The target is a tRNA methyltransferase from Bacillales, possibly a single domain of it: MKIFENIINHKVSTITTEELLKYAKQFQISINQTQAKQIANYLRGKQVNIFQDSERSKIIKEIAKIAGPDTAREVNKLFMQFTK

The starting binder is a nanobody, numbered sequentially along its chain: EVQLQASGGGLVQAGGSLRLSCAASGRTFFSLTSAWFRQAPGKEREFVTAIDDSGRTISYTDSVKGRFTISRDNAKNTVYLEMNSLKPEDTAVYYCATFQLDPDDEDNNVKAKIYWGQGTQVTVSS

A model of the two together, with the target as the first chain:
């Protein structure tokens, strides 16, 4: 599992606006282009570990600021699947 | 739900090349990452390489960098491993794996699962 964690963390830290919009559509999460760009800019280069609760919580709080608490809750549900 | 078929193994001389394929069939929702692992006799299964769904994020273990290339063809649901400059220490059963988010039947959730192929034997003679 650690190998997949490293790949997922790297993907998150380099995620593009287009990928964010694609995943939002796939998982029926409400994010528009402006919000996706803001989220991608926040994540880019941060070397986050979404498998660590404190780091994940910071990301979710920022997503809530950008796209609202309902969107943040849905993203958190996806992230929590990776930690199981 | 998902079945992975690894193929393309065989016997080659050192310095030779092989191309492995991993074809996915069955019902998939979202394949996030596909990977190759290998297991030599008497050793633990070890990571070789991985590629994400977009093909943009690729990782290799150090011992294969510059010799192995992972790629994918999403239209065929197939992941490839091009192995060049093979060495006897590359001898192993090669397994493909995919890390997926599958639908959960309740509450519109998804769940993460790892699917494994049966493996294909690669033997590199000196």
């Amino acid at each position: 599992m650690k190998i997949f964690e490293n790949i997922i963390n790297h993907k998150v830290s380099t995620i593009t606006t287009e990928e964010l919009l694609k995943y939002a559509k796939q998982f029926q999460i409400s994010i528009n282009q402006t919000q996706a760009k803001q989220i991608a800019n926040y994540l880019r280069g941060k070397q986050v570990n979404i498998f660590q609760d404190s780091e994940r919580s910071k990301i979710i709080k920022e997503i809530a600021k950008i796209a609202g608490p309902d969107t943040a809750r849905e993203v958190n549900k996806l992230f929590m699947q990776f930690t199981k | 739900e998902v079945q992975l078929q690894a193929s393309g193994g065989g016997l080659v001389q050192a310095g030779g090349s092989l191309r492995l394929s991993c074809a996915a069939s069955g019902r998939t929702f979202f394949s996030l990452t596909s990977a190759w692992f290998r297991q030599a006799p008497g050793k633990e299964r070890e990571f070789v390489t991985a590629i994400d769904d977009s093909g943009r994020t690729i990782s290799y273990t150090d011992s294969v960098k510059g010799r192995f290339t992972i790629s994918r063809d999403n239209a065929k649901n197939t992941v490839y491993l091009e192995m060049n400059s093979l060495k006897p220490e590359d001898t192993a059963v090669y397994y493909c794996a995919t890390f997926q988010l599958d639908p959960d039947d309740e509450d519109n959730n998804v769940k993460a699962k790892i699917y494994w192929g049966q493996g294909t034997q690669v033997t590199v003679s000196s």

All structures and binding outcomes here are computed, and none comes from an experiment.

What does P103→R do in the binder's CDR3? Computed binding holds about level, and the starting design remains the parent sequence. Neither proline nor arginine makes lasting contact with the target, so the added charge seems to have no partner.

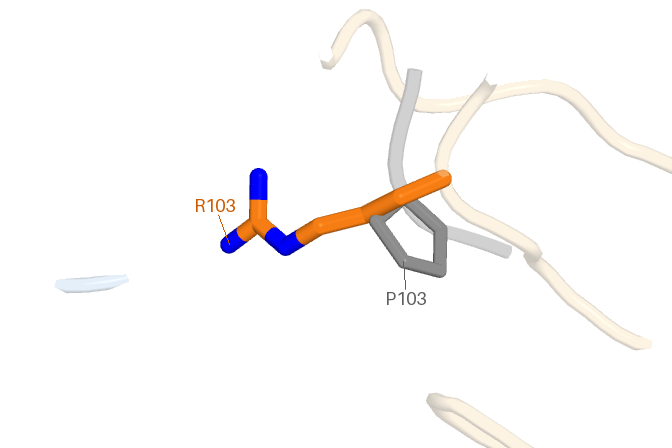
P103→R, with no target residue near enough to draw; close-ups show old side chains in gray, new ones in orange and target residues in blue. Here and below, any dashes link polar atoms that lie close in one sampled model; the discussion ignores those that don't recur across predictions.

What happens when S54→T and T57→I in CDR2 join F99→E and I114→D in CDR3? Computed binding goes up, and this candidate becomes the parent sequence. I57 extends threonine's contact with target H10 to I7 and K11, while T54 gives up serine's hydrogen bond to target E19. Binder D52 also no longer sits close to that like charge.

The new acids lose hydrophobic contact: F99 lay against target M1, F4, I8 and F82, whereas E99 keeps only F4, and D114 just grazes F4 where isoleucine met both M1 and F4. Because the changes arrive together, none can take the credit.

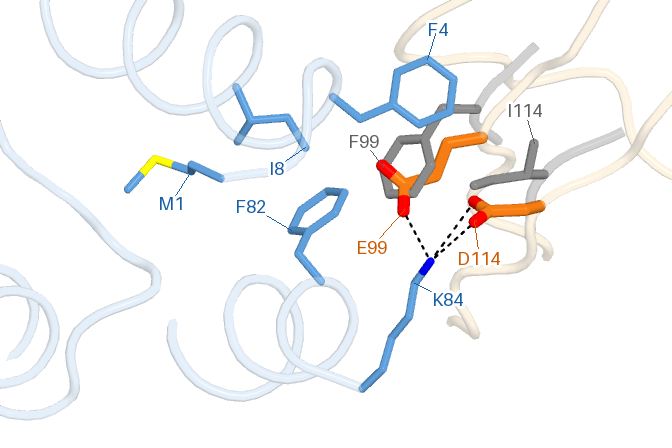
F99→E and I114→D, with target M1, F4, I8, F82 and K84.

How does A50→S in CDR2 fare? It ranks lower and is dropped. Alanine rests against target I7, which serine only brushes, and a hydroxyl is probably a poor neighbor for that hydrocarbon side chain. Binder T54 gains a hydrogen bond to target E19, but binder D52 again lies near that same acid.

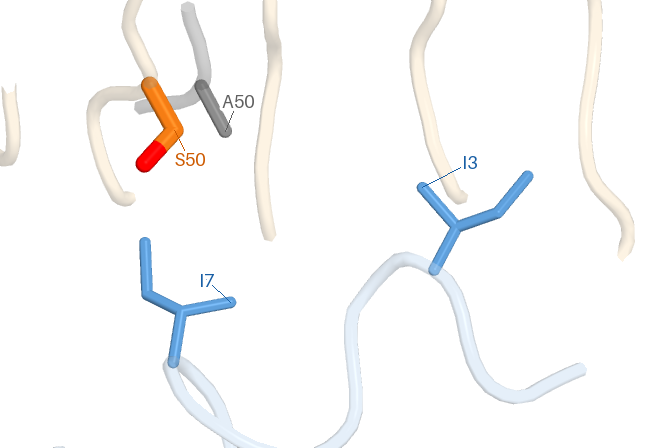
A50→S, with target I3 and I7.

What comes of I57→A in CDR2? Computed binding goes down, so isoleucine stays. Alanine still meets target I7 and H10 but no longer reaches K11. Lysine has a long hydrocarbon stem beneath its charge, and the larger isoleucine plausibly covers this surface better.

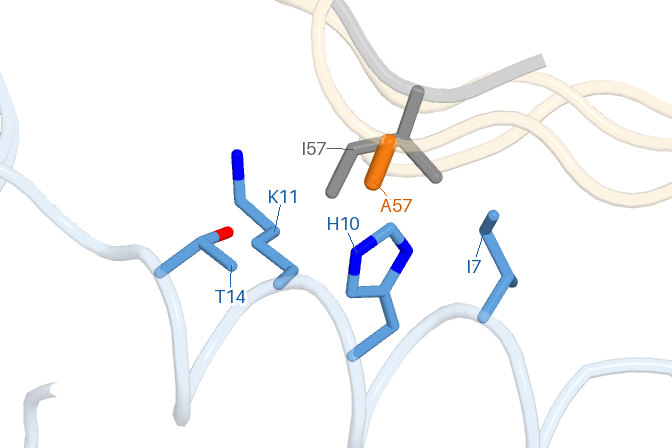
I57→A, with target I7, H10, K11 and T14.

Where does T54→N in CDR2 leave the design? The candidate ranks below the parent sequence and is set aside. Threonine only skims the target, while asparagine hydrogen-bonds to target E19 and K22. However, binder I57 loses target I7 and H10, binder T33 loses target F4, and binder D52 sits near the like charge of target E19. The new bonds, and some new contacts elsewhere, apparently do not repay those costs.

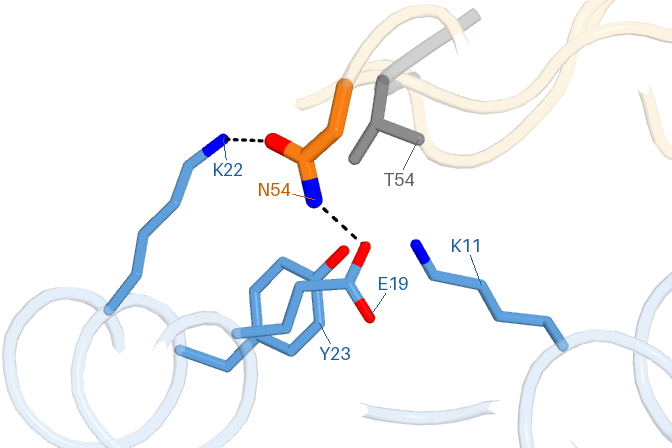
T54→N, with target K11, E19, K22 and Y23.

What follows from combining S34→G in CDR1, R56→K in CDR2, and K111→V and A112→F in CDR3? Computed binding falls sharply, and the parent sequence is kept. The candidate cannot be placed reliably on the target, so its contacts are unknown.

In the parent sequence, R56 hydrogen-bonds to target T14 and forms a salt bridge with E19, A112 rests against target Q81, and S34 and K111 make only glancing contact. Lysine may not reproduce arginine's bonds, or phenylalanine may be too bulky, but no single cause is isolated.

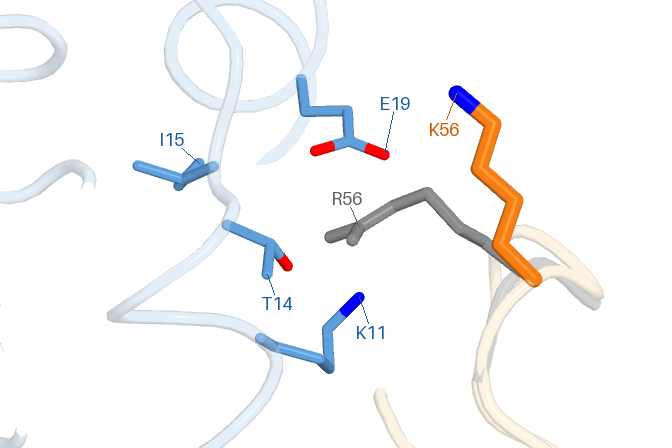
R56→K, with target K11, T14, I15 and E19.

What is the effect of L32→H in CDR1? This candidate ranks higher and takes over as the parent sequence. Histidine keeps leucine's contacts with target I8 and F82 but leaves K11. Binder R56 is also no longer close to the positive charge of target K11, and binder V110 gains target Q81. A flat, polar ring may suit this spot, where a hydrophobic patch borders charged residues.

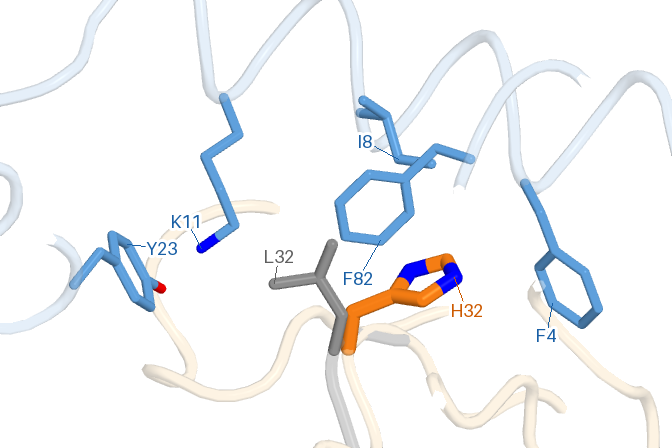
L32→H, with target F4, I8, K11, Y23 and F82.

Does N109→E in CDR3 alter the ranking? Computed binding rises, and the change is carried forward. Neither side chain has a stable target contact, so direct contacts do not explain the gain. Binder A112 now meets target F82, which may reflect a shift in the loop.

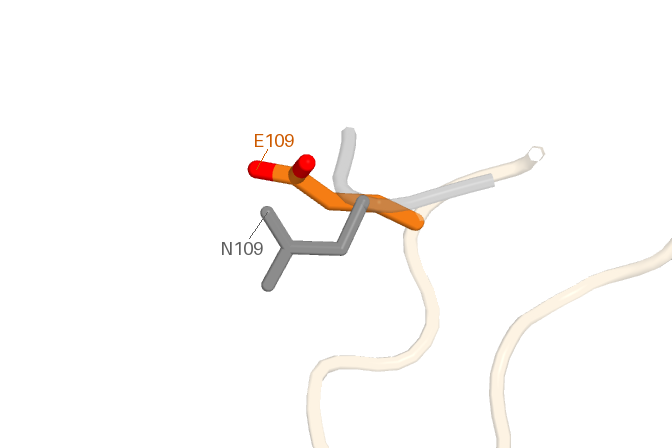
N109→E, with no target residue close enough to be drawn.

How does the design respond to T33→A in CDR1? It ranks higher, giving a new parent sequence. Alanine touches target F4 and I7 just as threonine did, while binder A50 loses its contact with I7. The contacts offer no clear reason, though a small side chain without a hydroxyl may sit more comfortably against these hydrophobic residues.

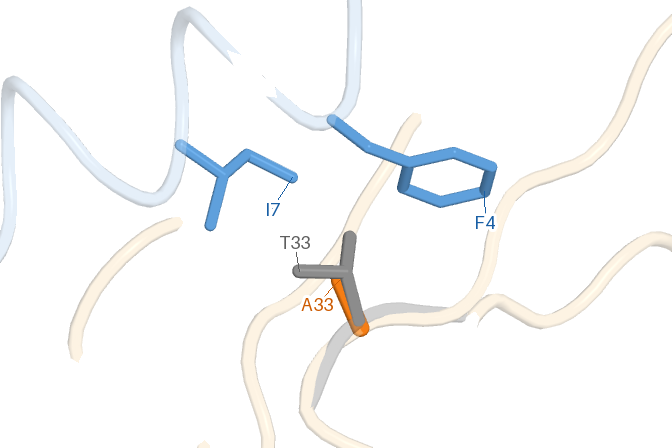
T33→A, with target F4 and I7.

What about K111→E in CDR3? Computed binding drops steeply, and lysine is retained. K111 now lies against target K84, whereas glutamate merely brushes Q81. Binder F30 also loses target F82, and the framework contacts near target M1 and I3 rearrange. Charge alone would favor glutamate beside a lysine, so the fit of the side chain or the loop probably matters more.

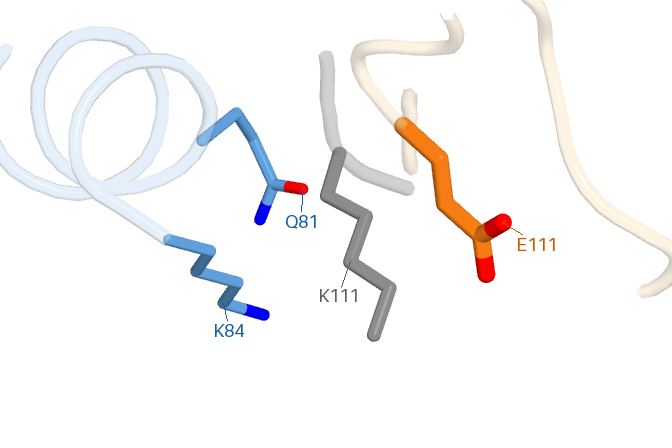
K111→E, with target Q81 and K84.

What does D114→N do in CDR3? The ranking is essentially unchanged, and aspartate stays. In the current parent sequence it touches target M1 and F4, while asparagine keeps only M1. Neither the negative charge nor this contact with F4 appears to count for much.

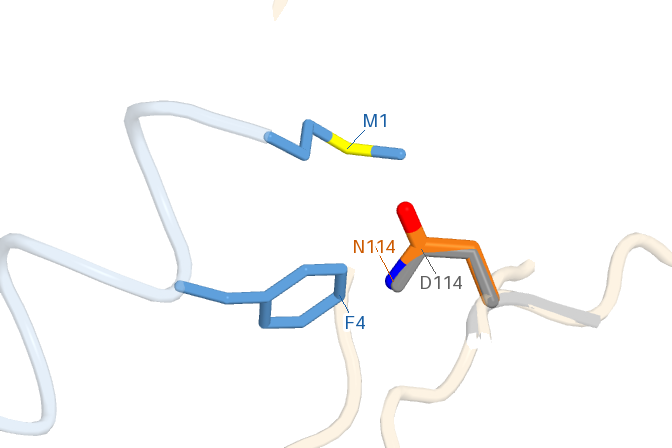
D114→N, with target M1 and F4.

How does D53→S in CDR2 turn out? It ranks far lower and is discarded, with no dependable model of the complex. Aspartate forms salt bridges with target K11 and K22 and both hydrogen-bonds to and rests against Y23. Serine is shorter and neutral, so it cannot make those salt bridges. Since this is the only change, D53 looks like an anchor of the interface.

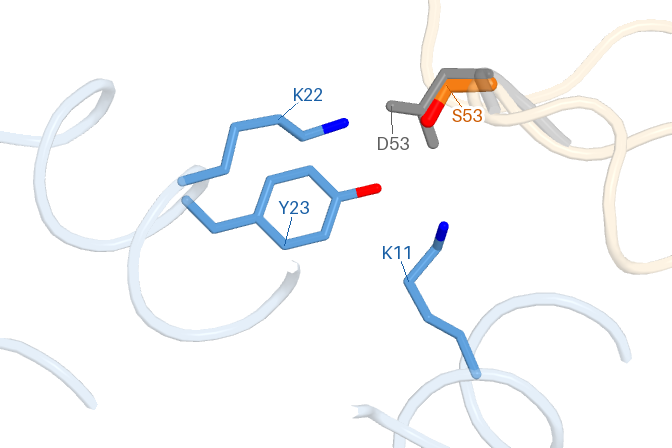
D53→S laid onto the parent sequence's pose, with target K11, K22 and Y23.

What happens with K111→R in CDR3? Computed binding goes down, and the parent sequence stands. Like glutamate, arginine leaves target K84 and only grazes Q81, and binder F30 again loses target F82. Binder L101 loses target Q81 too. Positive charge is evidently not enough, and lysine's slender shape may be what fits.

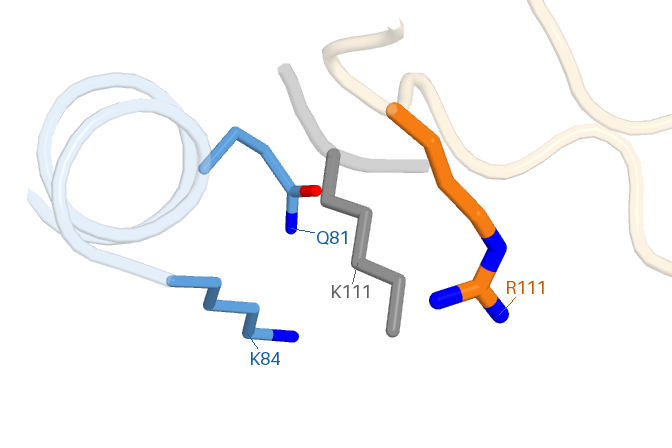
K111→R, with target Q81 and K84.

What does H32→L in CDR1 do in this background? The candidate ranks much lower, so histidine stays. Leucine keeps target I8 and F82 but trades histidine's present contact with F4 for K11. Binder R56 is once more near the like charge of target K11, and binder F30 loses target F82. Both directions of this swap favor histidine, perhaps partly through how it positions its neighbors.

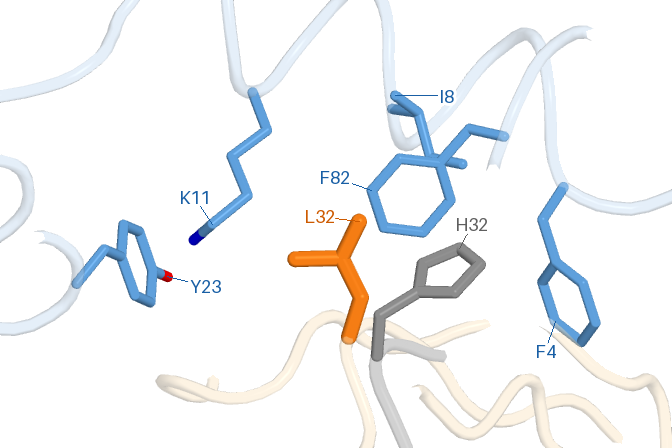
H32→L, with target F4, I8, K11, Y23 and F82.

Where does D114→S in CDR3 rank? It comes out about even with the parent sequence, which is kept. Serine has only faint contact with target M1 and F4, both of which aspartate touches. As with asparagine, this suggests a position that tolerates different small polar residues.

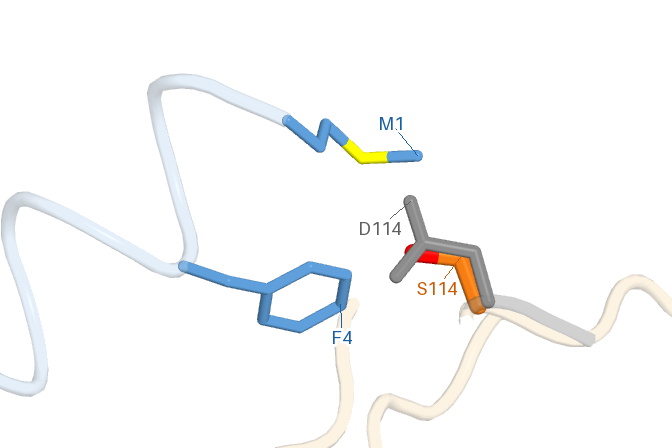
D114→S, with target M1 and F4.

What results from S59→A in CDR2? Computed binding goes down by a wide margin, and the change is rejected. Serine only skims target I3, and alanine has no lasting contact, which hardly explains so large a loss. Nearby, however, binder I57 loses target H10 and K11, and binder R56 sits near the like charge of target K11. The hydroxyl may help hold CDR2 in shape.

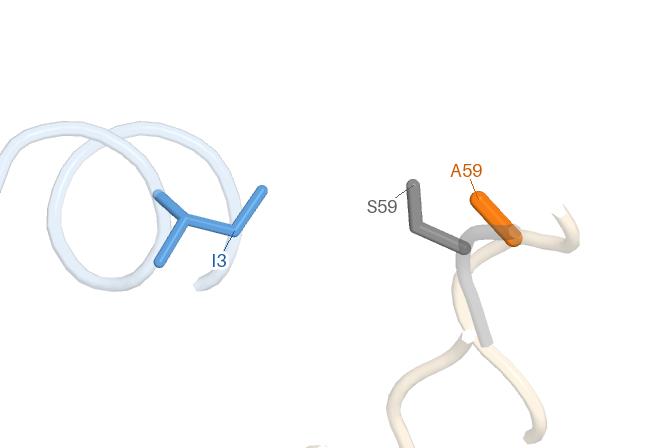
S59→A, with target I3.

How do S34→A and A35→L in CDR1 fare together with L101→Y and V110→F in CDR3? The candidate ranks far below the parent sequence and is dropped, and its position on the target is uncertain. Before the changes, A35 rests against target F4, which S34 grazes; L101 meets target F27, Q81 and F82; and V110 meets Q81. Every replacement except A34 adds bulk, so crowding is plausible, but no individual change can be blamed.

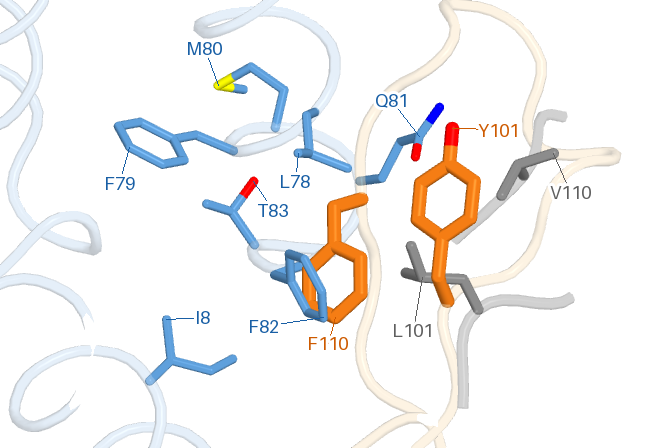
L101→Y and V110→F laid onto the parent sequence's pose, with target I8, L78, Q81 and F82 among the residues drawn.

What comes of F30→Y and H32→L in CDR1, along with E99→L and K111→V in CDR3? Computed binding declines, and the parent sequence is unchanged. L99 touches target M1, F4, I8 and F82, where glutamate meets only F4. But Y30 loses target F82 while keeping Y23, Q26 and F27, L32 trades target F4 and I8 for K11 and Y23, and V111 leaves target K84. H32→L is unfavorable alone and may contribute, while the effects of the others cannot be separated.

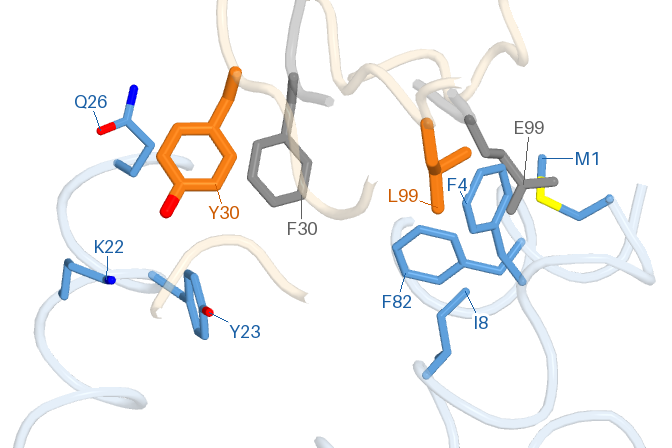
F30→Y and E99→L, with target M1, F4, I8, K22, Y23, Q26 and F82.

The best design overall carries L32→H, T33→A, S54→T, T57→I, F99→E, N109→E and I114→D. It ranks far above the start, and its modelled interface is confident: EVQLQASGGGLVQAGGSLRLSCAASGRTFFSHASAWFRQAPGKEREFVTAIDDTGRIISYTDSVKGRFTISRDNAKNTVYLEMNSLKPEDTAVYYCATEQLDPDDEDNEVKAKDYWGQGTQVTVSS

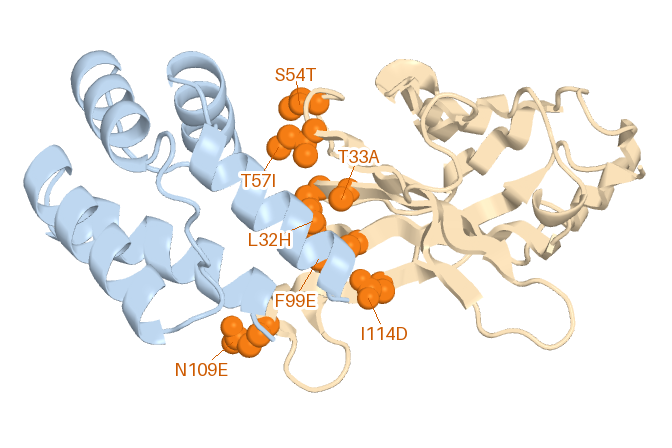
The final complex, with the target in pale blue, the binder in pale orange and side chains that differ from the start as orange spheres.

For this target, the predictions favor a binder that pairs a charged CDR2 with closely fitted hydrophobic contacts. The clearest anchor is an aspartate at binder position 53, engaging target K11, K22 and Y23. Beside it, binder D52 pairs with target K11, and binder R56 bonds to target T14 and E19, though neither is tested alone. Isoleucine at 57 covers target H10 and K11, and serine at 59 seems to support the loop.

Against the target's hydrophobic patch of F4, I7, I8 and F82, the predictions favor histidine at binder position 32 and small nonpolar alanines at 33 and 50. Binder F30 and L101 cover target F27 and F82. In CDR3, lysine is preferred at 111 and glutamate at 109, while 103 and 114 tolerate the replacements tried.

The predictions argue against removing the charge at 53, restoring leucine at 32, shrinking 57, replacing K111 or S59, and enlarging several interface residues at once. They also caution against adding hydrogen bonds, as asparagine at 54 does, when neighboring contacts are lost in exchange.